Tuning a nanobody against a Rhodopseudomonas YCII-related domain-containing protein

This site on the Rhodopseudomonas YCII-related domain-containing protein posed a mixed chemical problem. Valines, methionines and a tryptophan lay beside glutamates, lysines and an arginine, so a binder had to cover nonpolar surface while accommodating charges that prefer water. All structures and binding outcomes here were predicted from computer models, and none was measured.

Target: MTDATKQKFLVLYLIPAAVVADWVKTDPAIREPEEQKMQAAWGKWMGEHAAMIVGTEVGGKTKRITASGVSDISNDIMLYSFVEAQSHEAAALAFKDHPHLQIPQSSIEVMLVKPMGGM

Starting nanobody: DVQLVESGGGLVQPGGSLRLSCAASESNIFFKSIAWYRQGPGEQRELVAVIGMFDATYYADSVKGRFTISRDNAKNMVYLLMSNLRPEDTAVYYCNRNESGPWGQGTQVTVSS

The predicted pose of the binder on its target:
Amino acid sequence: MTDATKQKFLVLYLIPAAVVADWVKTDPAIREPEEQKMQAAWGKWMGEHAAMIVGTEVGGKTKRITASGVSDISNDIMLYSFVEAQSHEAAALAFKDHPHLQIPQSSIEVMLVKPMGGM
Amino acid sequence: DVQLVESGGGLVQPGGSLRLSCAASESNIFFKSIAWYRQGPGEQRELVAVIGMFDATYYADSVKGRFTISRDNAKNMVYLLMSNLRPEDTAVYYCNRNESGPWGQGTQVTVSS
């Protein structure tokens, strides 16, 4: 495919912070096998979709800035990817069976992005 | 299967700080929950803190507000920053994925005048 036909997307992997907090309190004997399954599923999915993925990074400590000042917060964004695909529909469909969606209350948002300034 | 090696312990005065390190022998710790435990003289081993995927954390009440667990996935390291240390924090500290073992040698933290 030529670069002229690919579009770029920001992909957000979402989980409510409370769901993640509950997971770390789970009995390790239950938690550990499920973490192994998630690791394997992510590895498989990433290998199958390597060509579309530009990069993936995990979210960390977050500061929120408002007119009132700066605070430490947790948001629902667990990690993000930048991806390239032929269309918005093609990008979204690639994530239909993504292992992230096995987590209760999870979702994935695929947002078309483009340079600031409109070209 | 992942070997975890503790370091960073030492002798410190009350009110002091130390940072413990937990080095994983294998890469790719992102999907793993890793915890710090401690065992004081004549005491049972107790959970101190947990860090899991997405940097979710849990702290025992006895250390909440004083200890901070963190991780560096690129270096396969987990850290325990201990602040405002008290004599009752004296223990051998271990990192592990669960409570069943095997346990490493741990790292001794001694808080004394």

Numbering runs sequentially along each chain, and residues belong to the nanobody unless marked as the target's. Initially, CDR1 set F30 against target V58 and F31 against target M38, Q39 and W42. CDR2 laid F54 on a nonpolar patch around target V20 and M78, while R97 in CDR3 formed a salt bridge with target E32.

1. The CDR1 replacement K32->L was predicted to help binding. Lysine had hydrogen-bonded to target Q39, whereas leucine rested against target E35 and Q39, and F30 gained contact with target L79. Leucine may have suited the carbon stems of those polar helix residues. This mutant became the working design.

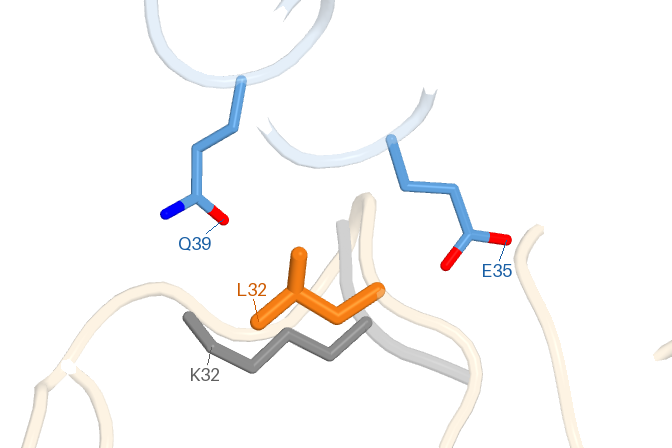
K32->L beside target E35 and Q39, with the old side chain gray, the new one orange and target residues blue. Each close-up shows one of several predicted models, with close polar atoms joined by dashes; the discussion ignores those that don't recur across predictions.

2. The mutant with F30->Y, F31->M and M53->G was modelled as much looser than the working design. In CDR1, position 30 lost target L79 and position 31 lost target M38, while CDR2 position 53 still only grazed target V20. Thinner nonpolar packing was a plausible cause, though no single replacement could be blamed.

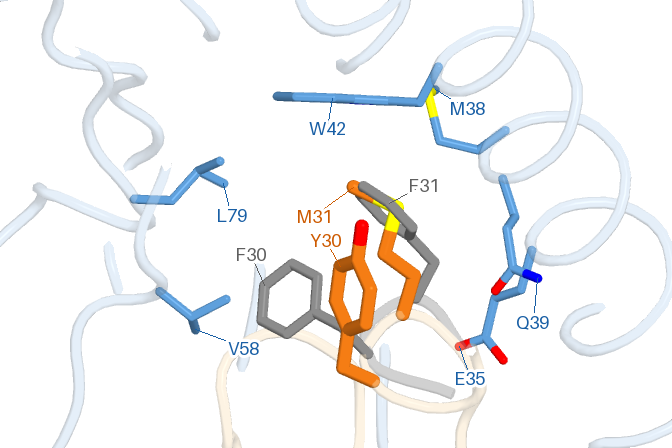
F30->Y and F31->M with target M38, Q39, W42, V58 and L79.

3. With L32->E applied, binding was expected to weaken sharply. Leucine's packing gave way to glancing contacts with target E35, Q36 and Q39. The new carboxylate was probably also repelled by target E35.

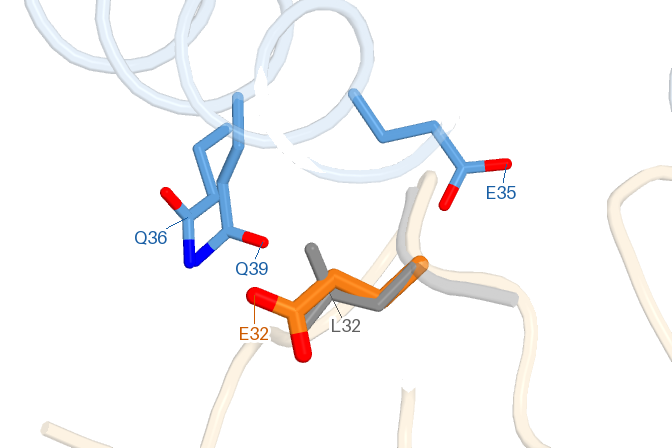
L32->E beside target E35, Q36 and Q39.

4. Given I29->R in CDR1, the mutant was expected to fall far short of the working design. Isoleucine had only brushed target Q39, yet the mutant could not be placed reliably. That faint contact did not explain the loss; perhaps isoleucine supported the loop's shape.

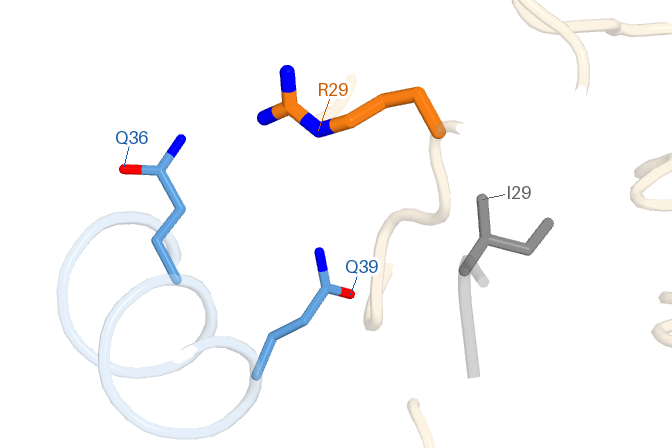
I29->R overlaid on the earlier design's pose, near target Q36 and Q39.

5. Per the model, I29->P, R97->Y and N98->Y greatly impaired recognition. No dependable binding geometry emerged. Tyrosine could not reproduce R97's salt bridge to target E32, and proline may have distorted CDR1, but their effects were not separated.

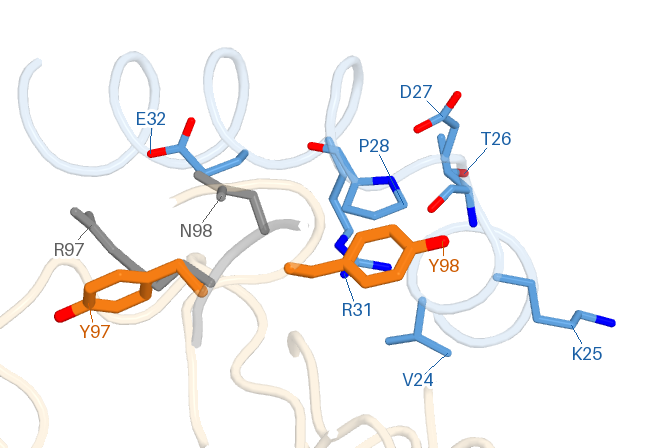
R97->Y and N98->Y overlaid on the earlier design's pose, near target P28, R31 and E32.

6. Evaluated together, S33->A, M53->L and Y58->M hurt predicted binding. Alanine kept CDR1's packing on target R31 and its backbone hydrogen bond to target E35, but lost serine's additional bond to that glutamate. Contacts at positions 53 and 58 were unchanged, making the missing hydroxyl a likely, though unisolated, cause.

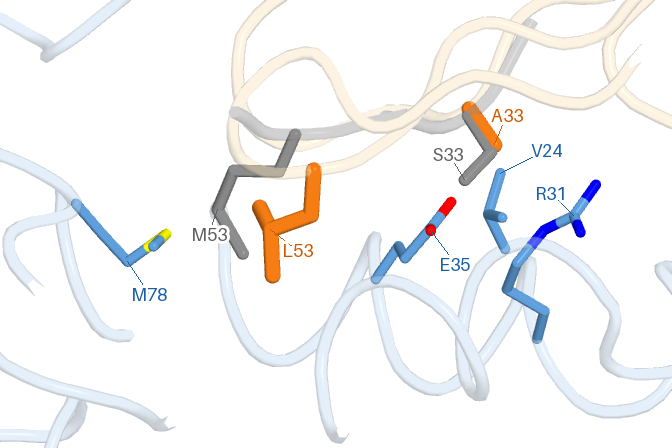
S33->A and M53->L with target V24, R31, E35 and M78.

7. The mutant with Y58->E and N98->G was computed to bind about as well as the working design, which was retained. Glutamate in CDR2 lay against target K25 as tyrosine had. In CDR3, asparagine's contacts had been marginal, and S100 gained a hydrogen bond to target E32. Neither original side chain seemed essential.

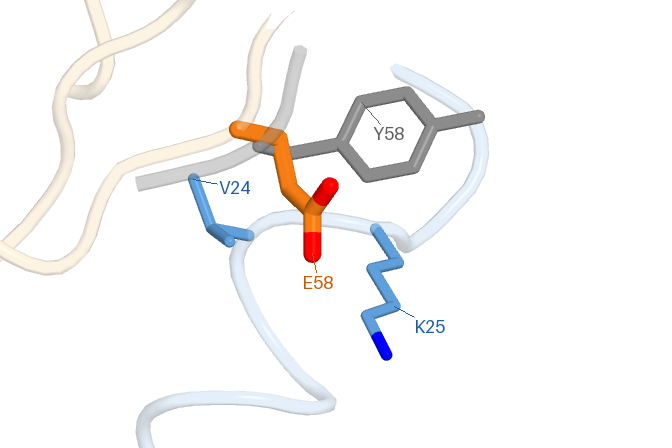
Y58->E beside target V24 and K25.

8. When N28->K was applied in CDR1, the modelled interaction weakened. Position 28 went from grazing target Q39 to forming a backbone hydrogen bond with it, and N98 settled against target P28. However, F30 lost target L79 and A56 lost target V20, nonpolar losses that may have outweighed the gains.

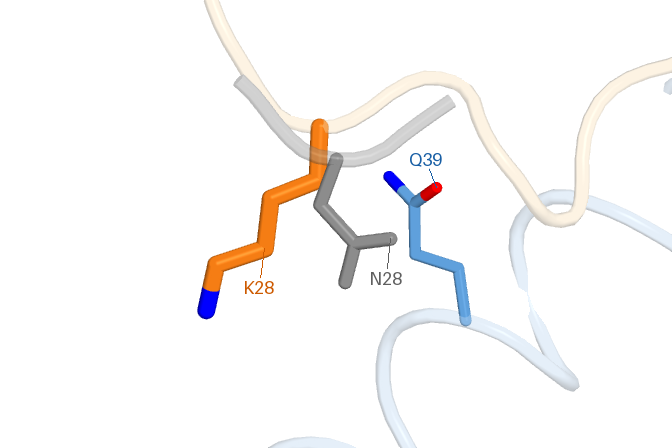
N28->K beside target Q39.

9. Given F31->V, F54->L and E99->V, the mutant was expected to roughly equal the working design, and it was not kept. Position 31 lost its steady contacts and R97 its salt bridge. Meanwhile, L54 added target G59, D55 reached target G60 and K61, and V99 in CDR3 met target P28 and A29, with a backbone hydrogen bond to target E32. Gains apparently offset losses, so this did not show that F31 was idle.

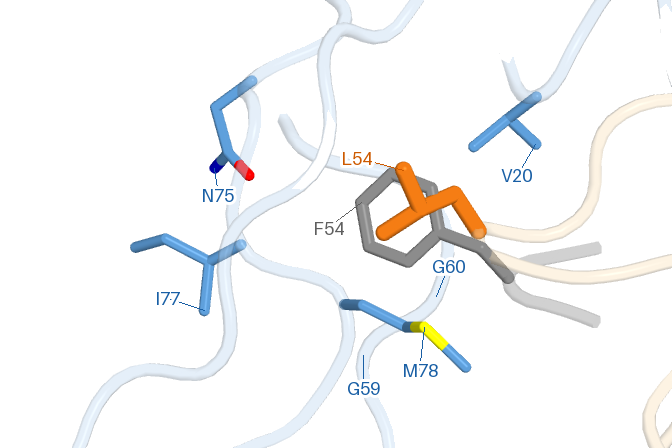
F54->L with target V20, G59, G60 and M78.

10. Per the model, the CDR2 replacements F54->V, A56->V and Y58->V enhanced recognition. The valines kept contact with target M78, V24 and K25, respectively, although the first two let go of target V20. In CDR1, F30 traded target L79 for target M78, which F31 also reached, and N28 gained a backbone hydrogen bond to target Q39. A less bulky CDR2 may have let CDR1 seat better. All three entered the working design.

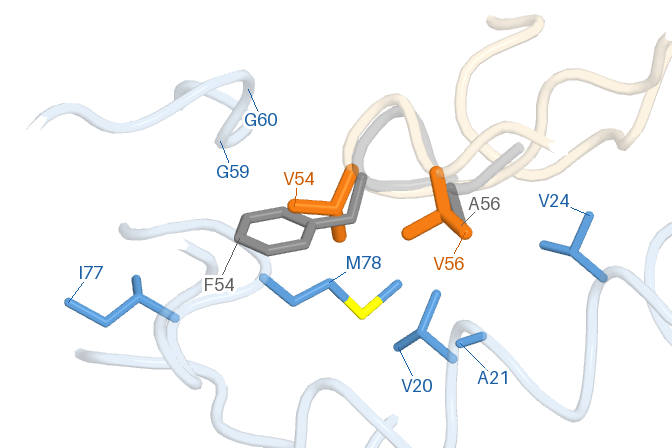
F54->V and A56->V with target V20, A21, V24 and M78.

11. Binding was evaluated for F30->V, F31->W and D55->Y, which were predicted to hurt it badly. The phenylalanines had covered target M38, W42, V58 and M78, while D55 skimmed a target loop. The mutant's placement was uncertain, but shrinking one ring position while enlarging its neighbor may have spoiled the fit.

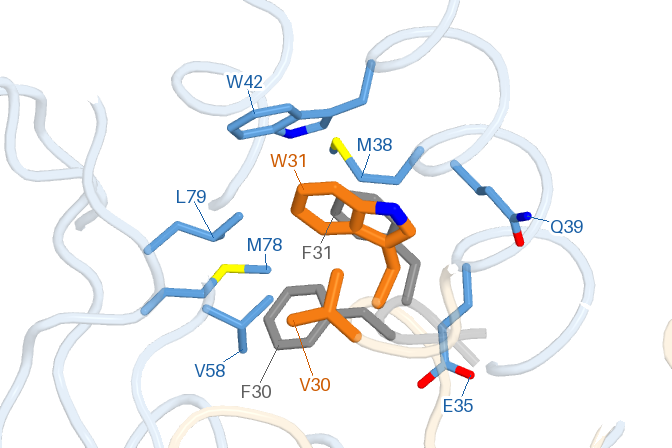
F30->V and F31->W overlaid on the earlier design's pose, near target M38, W42, V58 and M78.

12. The mutant with V58->D and N98->P was modelled as tighter than the working design, and both replacements were carried forward. Aspartate stayed against target K25, a plausible charge match, though no salt bridge appeared. Proline gave up a hydrogen bond to target E32, but R97 gained a salt bridge to target E35, E99 met target A29, and D55 met target G60. Proline may have stiffened CDR3 in a useful shape, but neither replacement was tested alone.

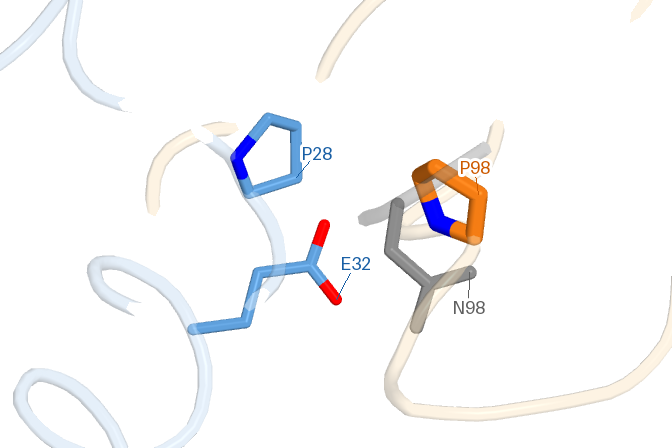
N98->P beside target P28 and E32.

13. With F31->R and R97->H applied, binding was expected to weaken greatly. The model found no convincing arrangement for the complex. Arginine probably suited target M38 and W42 poorly, and histidine, shorter and mostly neutral, was unlikely to preserve R97's salt bridge to target E35.

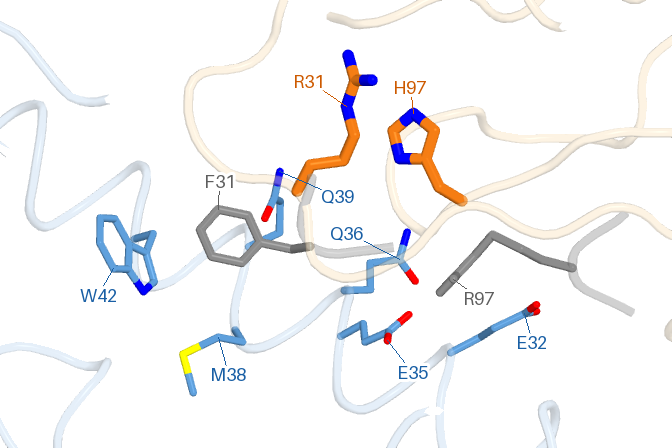
F31->R and R97->H overlaid on the earlier design's pose, near target E32, E35, M38 and W42.

14. Given F30->H and G52->L, the mutant was expected to bind far less well than the working design. The more polar histidine kept target V58 but lost target M78. Leucine in CDR2 only skimmed target V24 and R31, which lost their packing with V50 and S33, respectively. Added polarity, added bulk or both may have disturbed the fit.

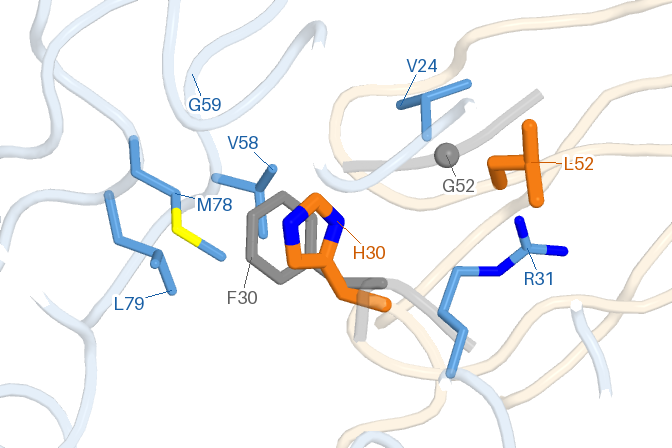
F30->H and G52->L with target V24, R31, V58 and M78.

15. Per the model, P98->H impaired recognition. Histidine packed against and hydrogen-bonded to target E32, which proline had hardly touched, and R97 gained a salt bridge there. Yet E99 lost its packing on target P28 and A29 and its backbone bond to target E32, and came near the like-charged target D27. The cost to this neighbor seemingly exceeded the local gain.

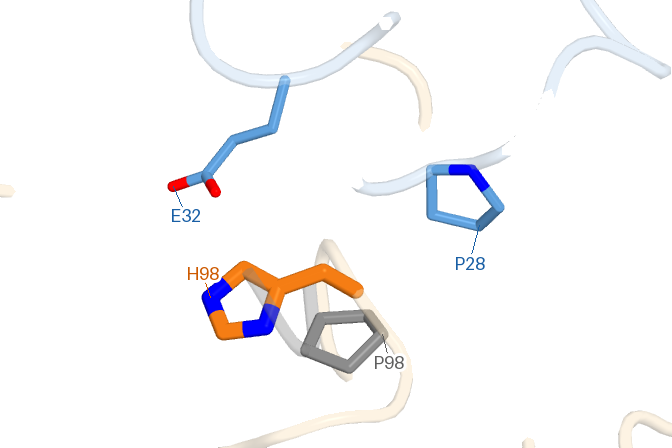
P98->H beside target P28 and E32.

16. Evaluated alone, V50->F in CDR2 severely hurt predicted binding. Valine had nestled against target V24, and the mutant had no reliable docking position. The larger ring probably lacked room against that helix.

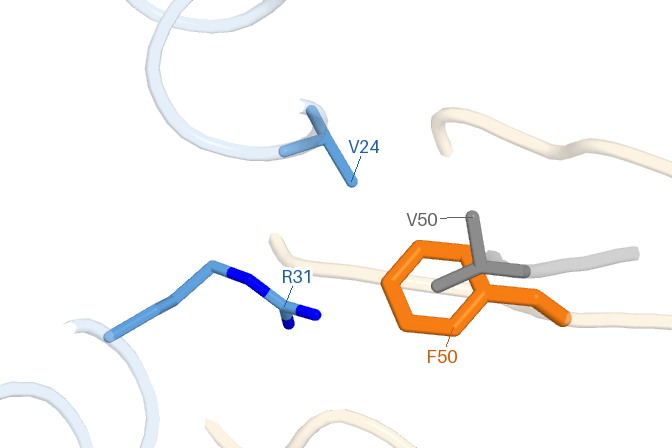
V50->F overlaid on the earlier design's pose, near target V24 and R31.

17. The mutant with L32->E, R97->K and E99->R was computed to be much looser than the working design. Position 32 again lost its packing on target E35, lysine failed to keep the salt bridge there, and R99 held only target P28. L32->E had been very damaging alone, so the cost of the other two remained unclear.

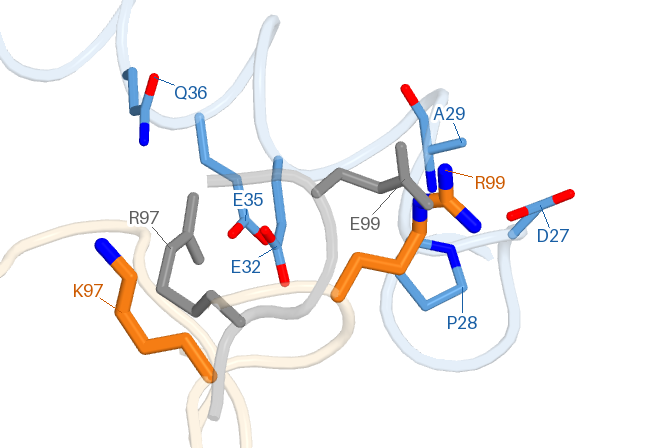
R97->K and E99->R with target P28, A29, E32 and E35.

The best design overall was mutant 12, predicted to bind far better than the start, with a confidently modelled interface. Its net replacements were K32->L, F54->V, A56->V, Y58->D and N98->P.

Final nanobody: DVQLVESGGGLVQPGGSLRLSCAASESNIFFLSIAWYRQGPGEQRELVAVIGMVDVTDYADSVKGRFTISRDNAKNMVYLLMSNLRPEDTAVYYCNRPESGPWGQGTQVTVSS

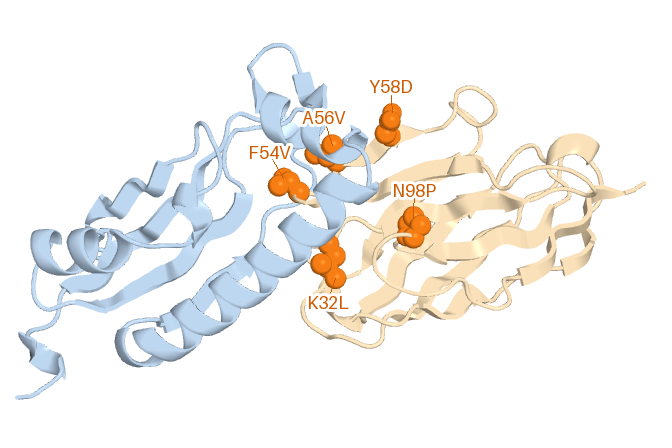
The whole final complex, with the target pale blue, the nanobody pale orange and side chains that differ from the start as orange spheres.

The predictions favored a largely nonpolar CDR1: F30 on target V58 and M78, F31 on target M38, Q39 and W42, and L32 along target E35, with S33's hydroxyl bonding to that glutamate. In CDR2 they favored compact valines at 50, 54 and 56 around target V20, V24 and M78, while position 58 accepted varied side chains beside target K25. In CDR3 they favored R97 against target E32 and E35, with P98 alongside and E99 lying on target P28 and A29.

Single replacements argued against an acid at 32, a base at 28 or 29, and an aromatic ring at 50 or 98. Combined replacements suggested, less firmly, avoiding polar rings at 30 and keeping arginine at 97. A new hydrogen bond did not ensure better predicted binding when packing was lost elsewhere.